Student: The target is the high-potential iron-sulfur protein from Chromatiaceae: VPANAVTESDPAAVALKYHRDAASSERVAAARPGLPPEEQHCENCQFMNPDSAAADWKGCQLFPGKLINLSGWCASWTLRAG

The starting binder is an antibody Fv: VH: EVQLVQSGAEVKKPGASVKVSCKASGYTFTDNLMYWVRQAPGQGLEWIGEILPRFELKNFNEKFKSRATLTVDTSTSTAYLELSSLRSEDTAVYYCARDYESGYWGQGTLVTVSS VL: DIQMTQSPSSLSASVGDRVTITCKASQNVWSDLAWFQQKPGKAPKGLIRSASKLQSGVPSRFSGSGSGTDFTLTISSLQPEDFATYYCQQYWSVPYTFGQGTKVEIK

Modelled complex:
Amino acid sequence: VPANAVTESDPAAVALKYHRDAASSERVAAARPGLPPEEQHCENCQFMNPDSAAADWKGCQLFPGKLINLSGWCASWTLRAG
Amino acid sequence: EVQLVQSGAEVKKPGASVKVSCKASGYTFTDNLMYWVRQAPGQGLEWIGEILPRFELKNFNEKFKSRATLTVDTSTSTAYLELSSLRSEDTAVYYCARDYESGYWGQGTLVTVSS
Amino acid sequence: DIQMTQSPSSLSASVGDRVTITCKASQNVWSDLAWFQQKPGKAPKGLIRSASKLQSGVPSRFSGSGSGTDFTLTISSLQPEDFATYYCQQYWSVPYTFGQGTKVEIK
């Protein structure tokens, strides 16, 4: 885990309900459109910056200067176009 | 089509406040970051801050944090920047822009602060 | 704050020339870098995102390269409509700072 990974207790992470392994109940409750809840991850989110950092750890526009895990999810998940 | 339409030019005296609006259309307003940038005459671009409307999650350039207020009205898909305690150095064109990957900007709002 | 330094501050070139503008970040910004074009009296227009990804509708003569701290915008064959000021911006860490700009003048 990178030293600058988002911690799940970070106020922004709490507000956005970010988890590296988010529960299916949270994904369903958020009702984000575009993919079934179980298929929604940072890897296919529009806020993920795909060319930053290492393999499974990428930048995210909602967590400036920090890294999210590609298997993660948050309540602002938004399907990445194309 | 994505559009960001800003309020008209303002003339203010030092010490006053100004509130610039940015009305968005053509996309899901609540799910996209909105940020604000200013440009003094003949100068470069300066980032002011950003807001995610759905959660009102905000980040500011520390330079402006004590004087800048970012708000949204989701019912009208409109973002607002309010800058208080204006100084002549705040004379600039103020822009709203949608997220850092798409490149959509408002047309700009000239704010002139003169004594 | 991450400082973004562009070089050169201005340049003059002829139609058809290859133009190269550089942008240096004071800290690693990975590939979280955008390039913008601004013509007098207009809002900036996005050209490049993620250091090298061309925005939709931008002519293929524009390209971006680099990662980390050293970035380049290249115009492979300068056209008359490319007269403008060009800015880089990092969006890795707040405040999301811009370079000071590079004014490109067509001779």

Where do they meet?

Tutor: Mostly on target loops, plus a helical patch at Ala12 and Leu16. The heavy chain covers that patch, Phe47 and Leu62, while the light chain lies along Asn49 to Ala53 and Pro64 to Leu67. Binder residues carry H: or L:, target residues have no prefix, and numbering is sequential along each chain. Every structure and outcome here is computed, not measured.

Student: Does the variant with L:Lys53Ser and L:Tyr96Arg bind more tightly than the start?

Tutor: No, about as tightly, by prediction. L:Ser53 gives up the salt bridge to Asp51. L:Arg96 still lies against Pro64 and adds a hydrogen bond to the Gln61 backbone. H:Tyr100 also gains a backbone hydrogen bond with Gln61, and H:Glu101 pairs with Arg80. Gains and losses may cancel, and the start remains the current lead.

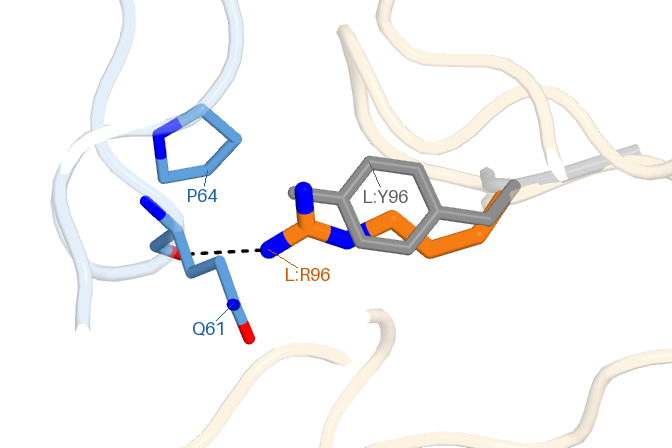
L:Tyr96Arg beside Gln61 and Pro64, with the old side chain gray, the new one orange and target residues blue. These views use one predicted model apiece and draw its polar contacts as dashes; the text follows the consensus of the predictions, so the two can differ.

Student: Are H:Leu57Arg and L:Asp32Asn together a gain or a loss?

Tutor: Seemingly a loss in predicted binding. H:Leu57 covers Ala12 and Leu16, whereas arginine leaves that nonpolar patch to hydrogen-bond with the Leu62 backbone. L:Asn32 loses the aspartate's hydrogen bond to Asn49 and only grazes it. Either change could be responsible.

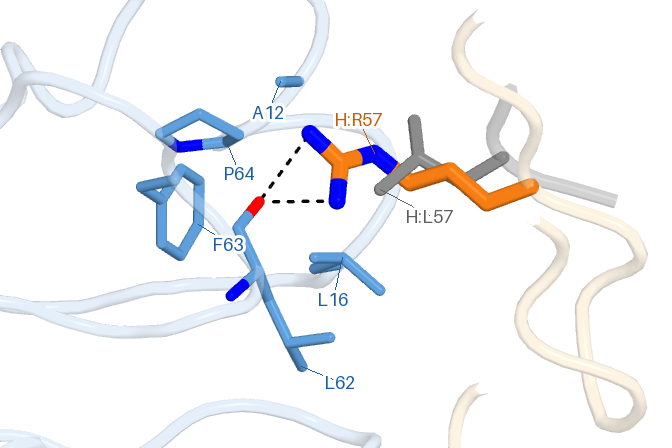
H:Leu57Arg with Ala12, Leu16 and Leu62.

Student: Would binding be better or worse after L:Asp32Glu and L:Trp92Tyr?

Tutor: Worse, the prediction says. L:Glu32 keeps the hydrogen bond to Asn49. L:Tyr92 keeps the backbone link to Gly65 and adds hydrogen bonds there and to Asn4, but loses tryptophan's contact with Lys66 and Leu67. New polar bonds may not repay the loss of that broad ring.

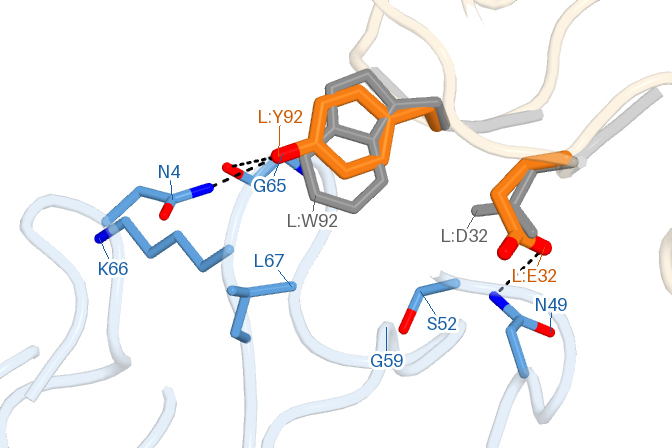
L:Trp92Tyr and L:Asp32Glu with Asn4, Asn49, Gly65, Lys66 and Leu67.

Student: If I introduce H:Asp31Tyr and L:Trp92Met, does binding go down?

Tutor: Yes, predicted binding drops sharply, and the complex has no reliable arrangement to inspect. Tyrosine cannot reproduce the salt bridge from H:Asp31 to Arg32, and methionine lacks the flat face that L:Trp92 lays over Gly65 to Leu67. Both plausibly hurt.

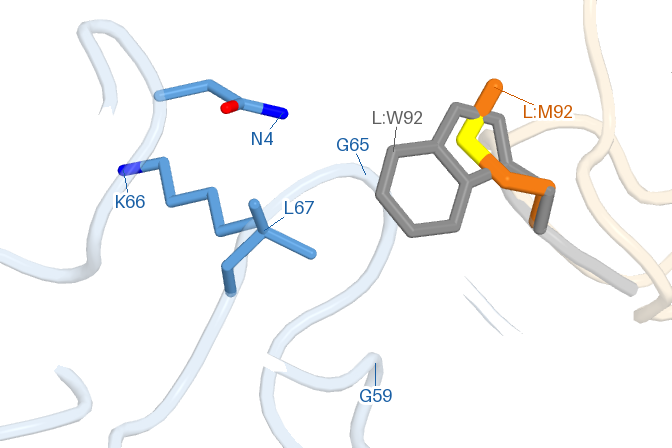
L:Trp92Met laid onto the earlier design's pose, near Gly65, Lys66 and Leu67.

Student: Does the L:Trp92Phe and L:Tyr96Asn variant bind more tightly than the current lead?

Tutor: No, it is predicted to bind far less tightly, with its placement uncertain. Phenylalanine offers Gly65 to Leu67 a smaller ring, and asparagine removes the ring that rests on Pro64. Together they may leave too little surface against this loop.

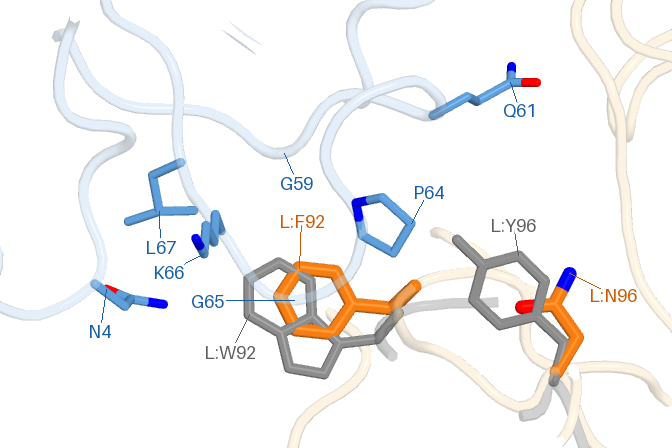
L:Trp92Phe and L:Tyr96Asn around Pro64, Gly65, Lys66 and Leu67.

Student: How about H:Glu50Asp with L:Trp92Tyr, gain or loss?

Tutor: A predicted loss. H:Glu50 only brushes Gln61 and Pro64, and the shorter aspartate makes no lasting contact. L:Tyr92 again bonds to Asn4 and Gly65 while leaving Lys66 and Leu67. Its recurrence in weaker variants casts suspicion on the tyrosine, though it never appears alone.

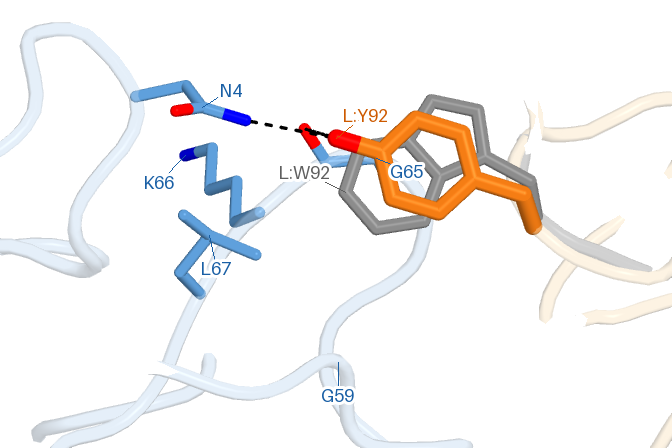
L:Trp92Tyr with Asn4, Gly65, Lys66 and Leu67.

Student: Better or worse after H:Phe55Ser and L:Val94Tyr?

Tutor: Much worse, as modelled, with no dependable docking. H:Phe55 sits among Leu16, Ala75 and Ser76, a space that small, polar serine could hardly fill. Tyrosine might also crowd Pro64, which L:Val94 touches.

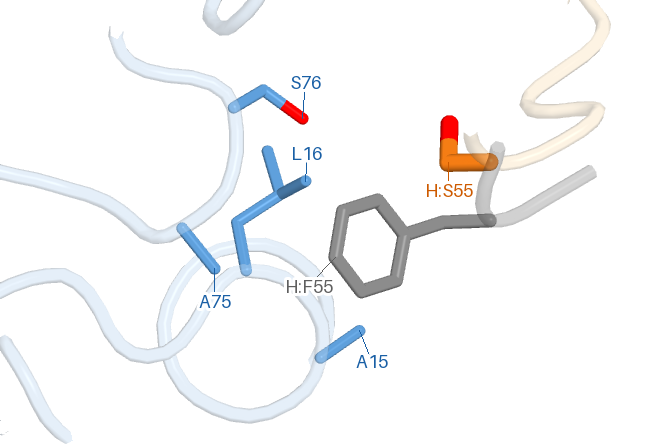
H:Phe55Ser with Ala15, Leu16, Ala75 and Ser76.

Student: Does binding fall with H:Leu52Thr and L:Ser31Asn?

Tutor: Yes, it is expected to fall. L:Asn31 holds Asp51 much as serine does, and H:Tyr100 gains a backbone hydrogen bond with Gln61. But H:Thr52 scarcely reaches Leu62, and H:Leu33 loses that residue too. Poorer burial of Leu62 is the likelier cause.

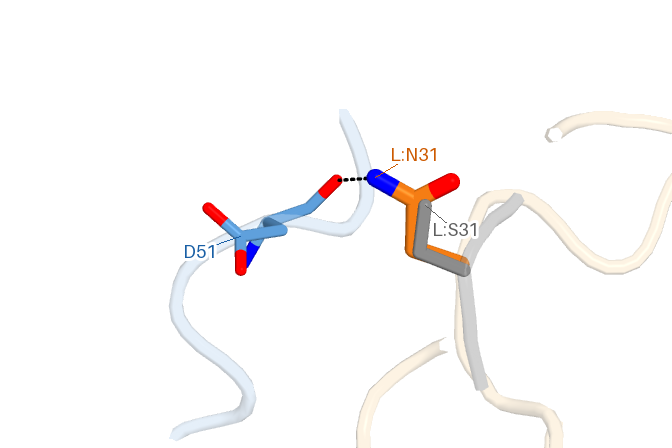
L:Ser31Asn beside Asp51.

Student: Do H:Leu52Ile and L:Tyr96Asn give tighter binding?

Tutor: No, far weaker predicted binding, and no trustworthy structure. Isoleucine stays hydrophobic but branches nearer the backbone, which could spoil the fit to Leu62. L:Asn96 again takes the ring away from Pro64 and again accompanies a large drop, so isoleucine need not be at fault.

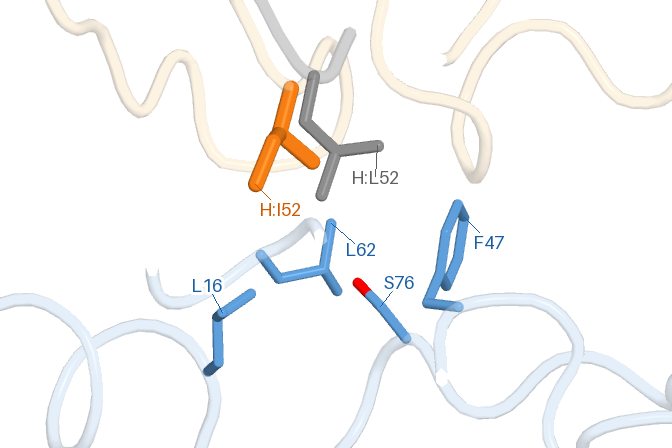
H:Leu52Ile with Leu16, Phe47, Leu62 and Ser76.

Student: Is H:Leu57Asp with H:Tyr100Ile a gain or a loss?

Tutor: Apparently a loss, in the computed complex. H:Asp57 loses Ala12 and sets a charge against nonpolar Leu16, where it probably sheds water without compensation. H:Ile100 also gives up the tyrosine's contact with Gln61.

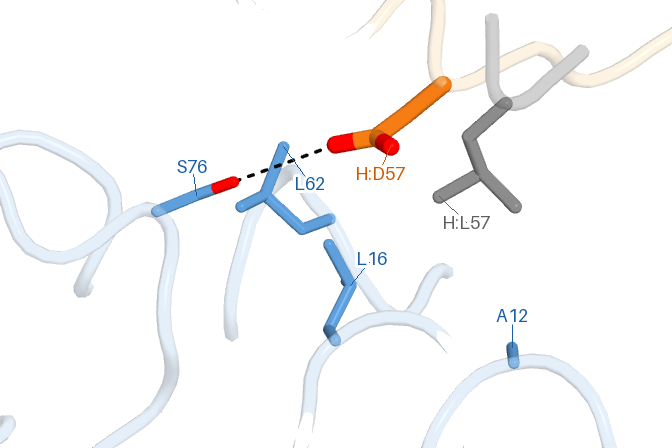
H:Leu57Asp with Ala12, Leu16, Leu62 and Ser76.

Student: With H:Arg54Tyr and H:Asn59Gly, would the antibody hold the target more firmly or less?

Tutor: Less firmly, by prediction. Tyrosine removes a positive charge close to Arg32, which might be expected to help, but finds no stable partner. H:Gly59 loses only a faint touch on Pro64. The contacts do not explain this result well.

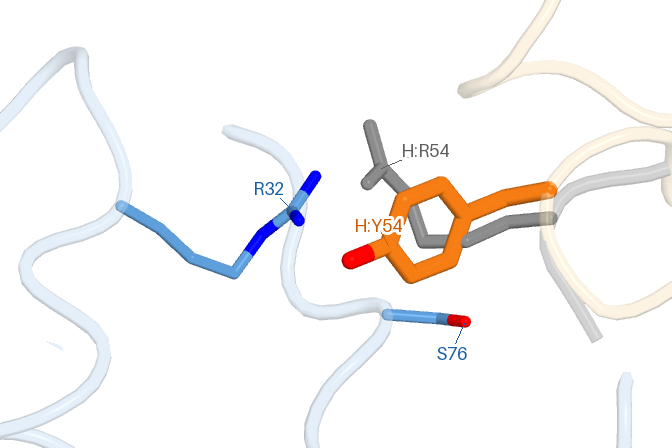
H:Arg54Tyr near Arg32 and Ser76.

Student: If I introduce H:Asp31Arg and L:Ser93Lys, does binding go down?

Tutor: Yes, steeply in the prediction, which cannot place the binder with confidence. Reversing the charge at H:31 would turn the salt bridge with Arg32 into repulsion. Lysine also adds bulk and charge where L:Ser93 just skims Gly65, so the blame may be shared.

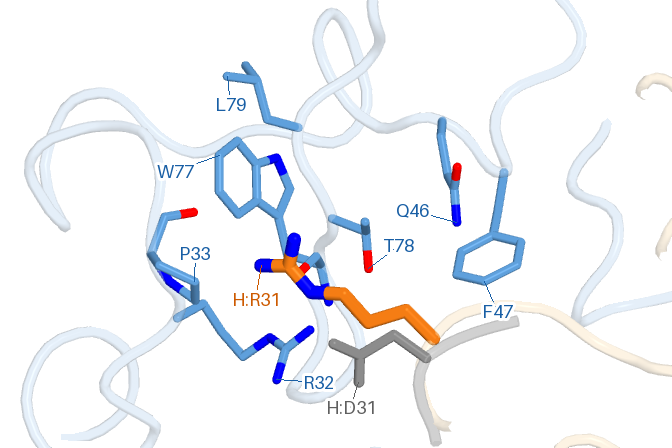
H:Asp31Arg laid onto the earlier design's pose, near Arg32, Gln46 and Thr78.

Student: Does the H:Leu33Ala and L:Ser93Gly variant bind more tightly?

Tutor: No, much less tightly as computed, and its position is unresolved. H:Leu33 spans Phe47, Gln61 and Leu62, so alanine probably leaves a hollow. Glycine could also loosen the loop that carries L:Trp92.

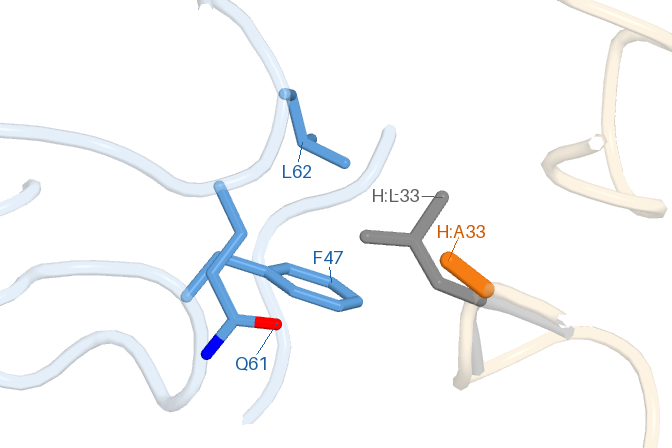
H:Leu33Ala with Phe47, Gln61 and Leu62.

Student: Would you call H:Glu101Arg with L:Val94Leu a gain or a loss?

Tutor: Seemingly a gain in predicted binding, and this becomes the current lead. H:Glu101 hardly reaches Asn49 and Gln61. Arginine lies along Gln61 and hydrogen-bonds to Asn49 and the backbone of Gln46 and Met48. Backbone carbonyls accept hydrogen bonds, so a long, positive donor should suit them better than an acid. L:Leu94 keeps the Pro64 contact and may contribute too.

There are tradeoffs. L:Trp30 now touches Asp51, but L:Ser31 no longer rests against it and the L:Lys53 salt bridge goes. L:Asp32 loses its bond to Asn49 and sits near the like charge of Asp51.

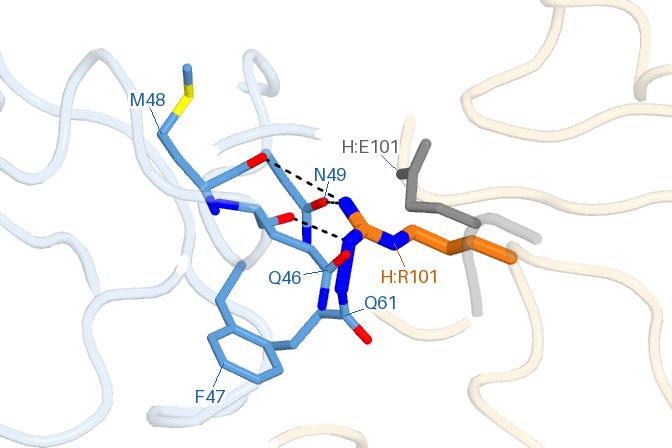
H:Glu101Arg with Gln46, Met48, Asn49 and Gln61.

Student: From that lead, is binding better or worse after H:Leu33Val and L:Tyr96Leu?

Tutor: Worse, according to the prediction. H:Val33 loses Phe47 and only grazes Gln61 and Leu62, while L:Leu96 has no lasting hold on Pro64. L:Trp30 also leaves Asp51. The L:Lys53 salt bridge returns and the L:Asp32 repulsion eases, yet the lead stands. Hydrophobic side chains probably need enough reach here.

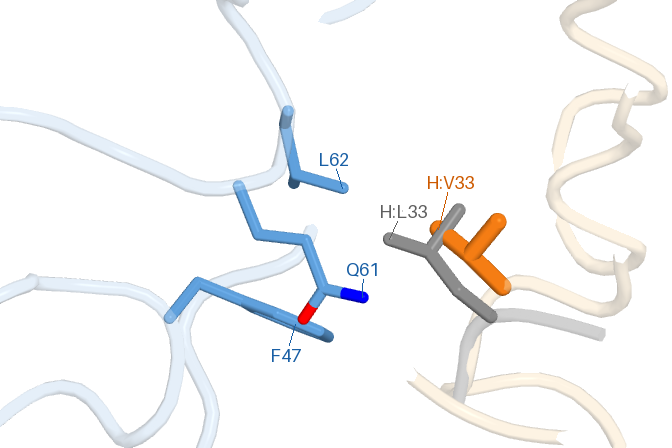
H:Leu33Val with Phe47, Gln61 and Leu62.

Student: Does binding go down with H:Leu33Arg and L:Ser93Trp?

Tutor: Yes, predicted binding plunges, leaving no credible docked structure. Arginine has length but would bring a charge against Phe47 and Leu62, and tryptophan may be too large beside Gly65. Each of these L:Ser93 substitutions comes with another suspect change, so that position's own importance is unsettled.

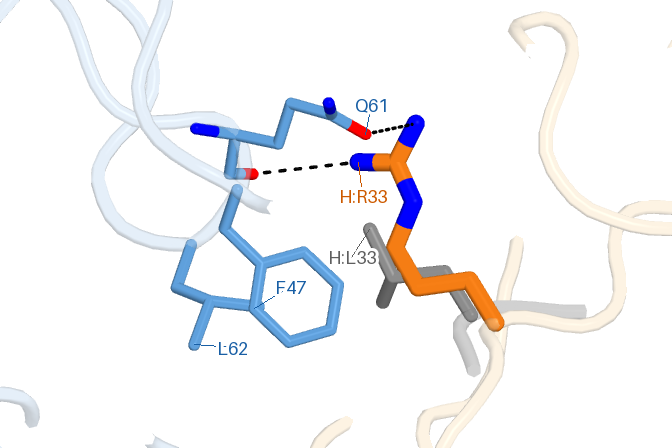
H:Leu33Arg with Phe47, Gln61 and Leu62.

Student: Does the H:Asn32Asp and L:Tyr96Phe variant bind more tightly than the current lead?

Tutor: Yes, more tightly by prediction, and both substitutions carry forward. L:Phe96 keeps a ring on Pro64 without the hydroxyl. H:Asp32 loses the hydrogen bond to Gln46, only brushing it and Phe47. L:Trp30 slips off Asp51 and L:Trp92 off Lys66, while L:Asp32 is no longer close to Asp51. Less repulsion or a less polar ring might help, but the contacts give no clear explanation.

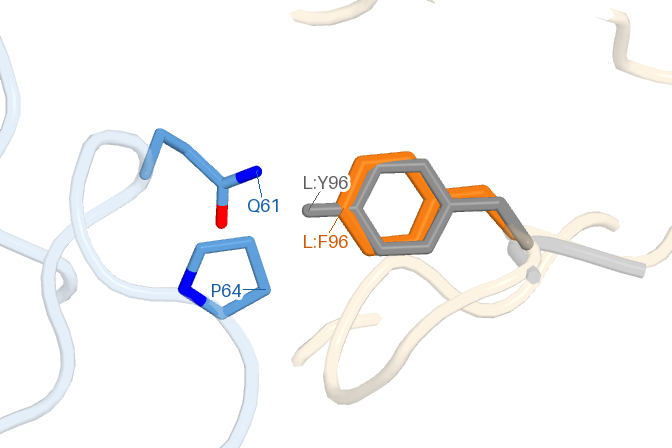
L:Tyr96Phe beside Gln61 and Pro64.

Student: And H:Asp99Gly with H:Arg101Lys, gain or loss?

Tutor: A predicted gain, so this becomes the current lead. In the preceding lead, H:Arg101 bonds to the Gln46 backbone and touches Phe47 and Gln61, but lies near the like charge of Arg80. Lysine avoids that approach, keeps Gln46 and Gln61, and restores the hydrogen bonds to Asn49 and the Met48 backbone. Its compact tip may fit these acceptors better.

Neither residue at H:99 holds the target, though glycine removes a charge and could let the loop adjust, so the credit cannot be divided. Elsewhere H:Asp31 gains Thr78, H:Arg54 gains Ser76 and L:Trp30 regains Asp51, while H:Leu33 and H:Tyr100 leave Gln61.

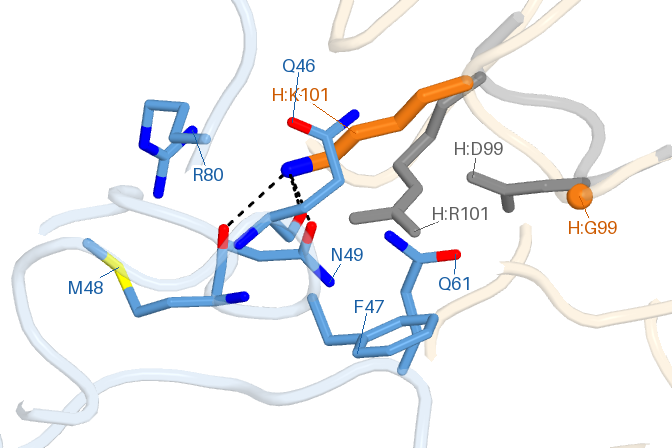
H:Arg101Lys and H:Asp99Gly with Gln46, Met48, Asn49, Gln61 and Arg80.

Student: Which design is best overall?

Tutor: That last one, predicted to bind far better than the start, with a confidently modelled interface. It carries H:Asn32Asp, H:Asp99Gly, H:Glu101Lys, L:Val94Leu and L:Tyr96Phe: VH: EVQLVQSGAEVKKPGASVKVSCKASGYTFTDDLMYWVRQAPGQGLEWIGEILPRFELKNFNEKFKSRATLTVDTSTSTAYLELSSLRSEDTAVYYCARGYKSGYWGQGTLVTVSS VL: DIQMTQSPSSLSASVGDRVTITCKASQNVWSDLAWFQQKPGKAPKGLIRSASKLQSGVPSRFSGSGSGTDFTLTISSLQPEDFATYYCQQYWSLPFTFGQGTKVEIK

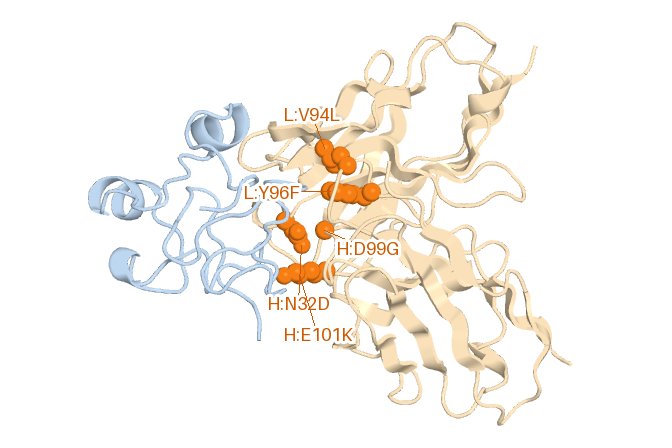
The whole final complex, with the target pale blue, the binder pale orange and side chains that differ from the start as orange spheres.

Student: So what does this target want from a binder?

Tutor: With the caution that substitutions come in pairs, the predictions favor well-fitted nonpolar side chains: leucines at H:33 and H:52 over Phe47 and Leu62, and H:Phe55 and H:Leu57 around Leu16. The Pro64 to Leu67 loop suits tryptophan at L:92, leucine at L:94 and phenylalanine at L:96, although arginine at L:96 appears tolerable.

Among polar contacts, they favor a long, positive donor at H:101, lysine in the best design, reaching Gln46, Met48 and Asn49. They also favor keeping H:Asp31 opposite Arg32, with L:Trp30, L:Ser31 and L:Asp32 along Asn49 to Ala53. The salt bridge to Asp51 seems dispensable.

They argue against shrinking the nonpolar anchors, putting charges at H:33 or H:57, removing the acid at H:31, placing asparagine at L:96, or trading the broad L:Trp92 ring for extra hydrogen bonds.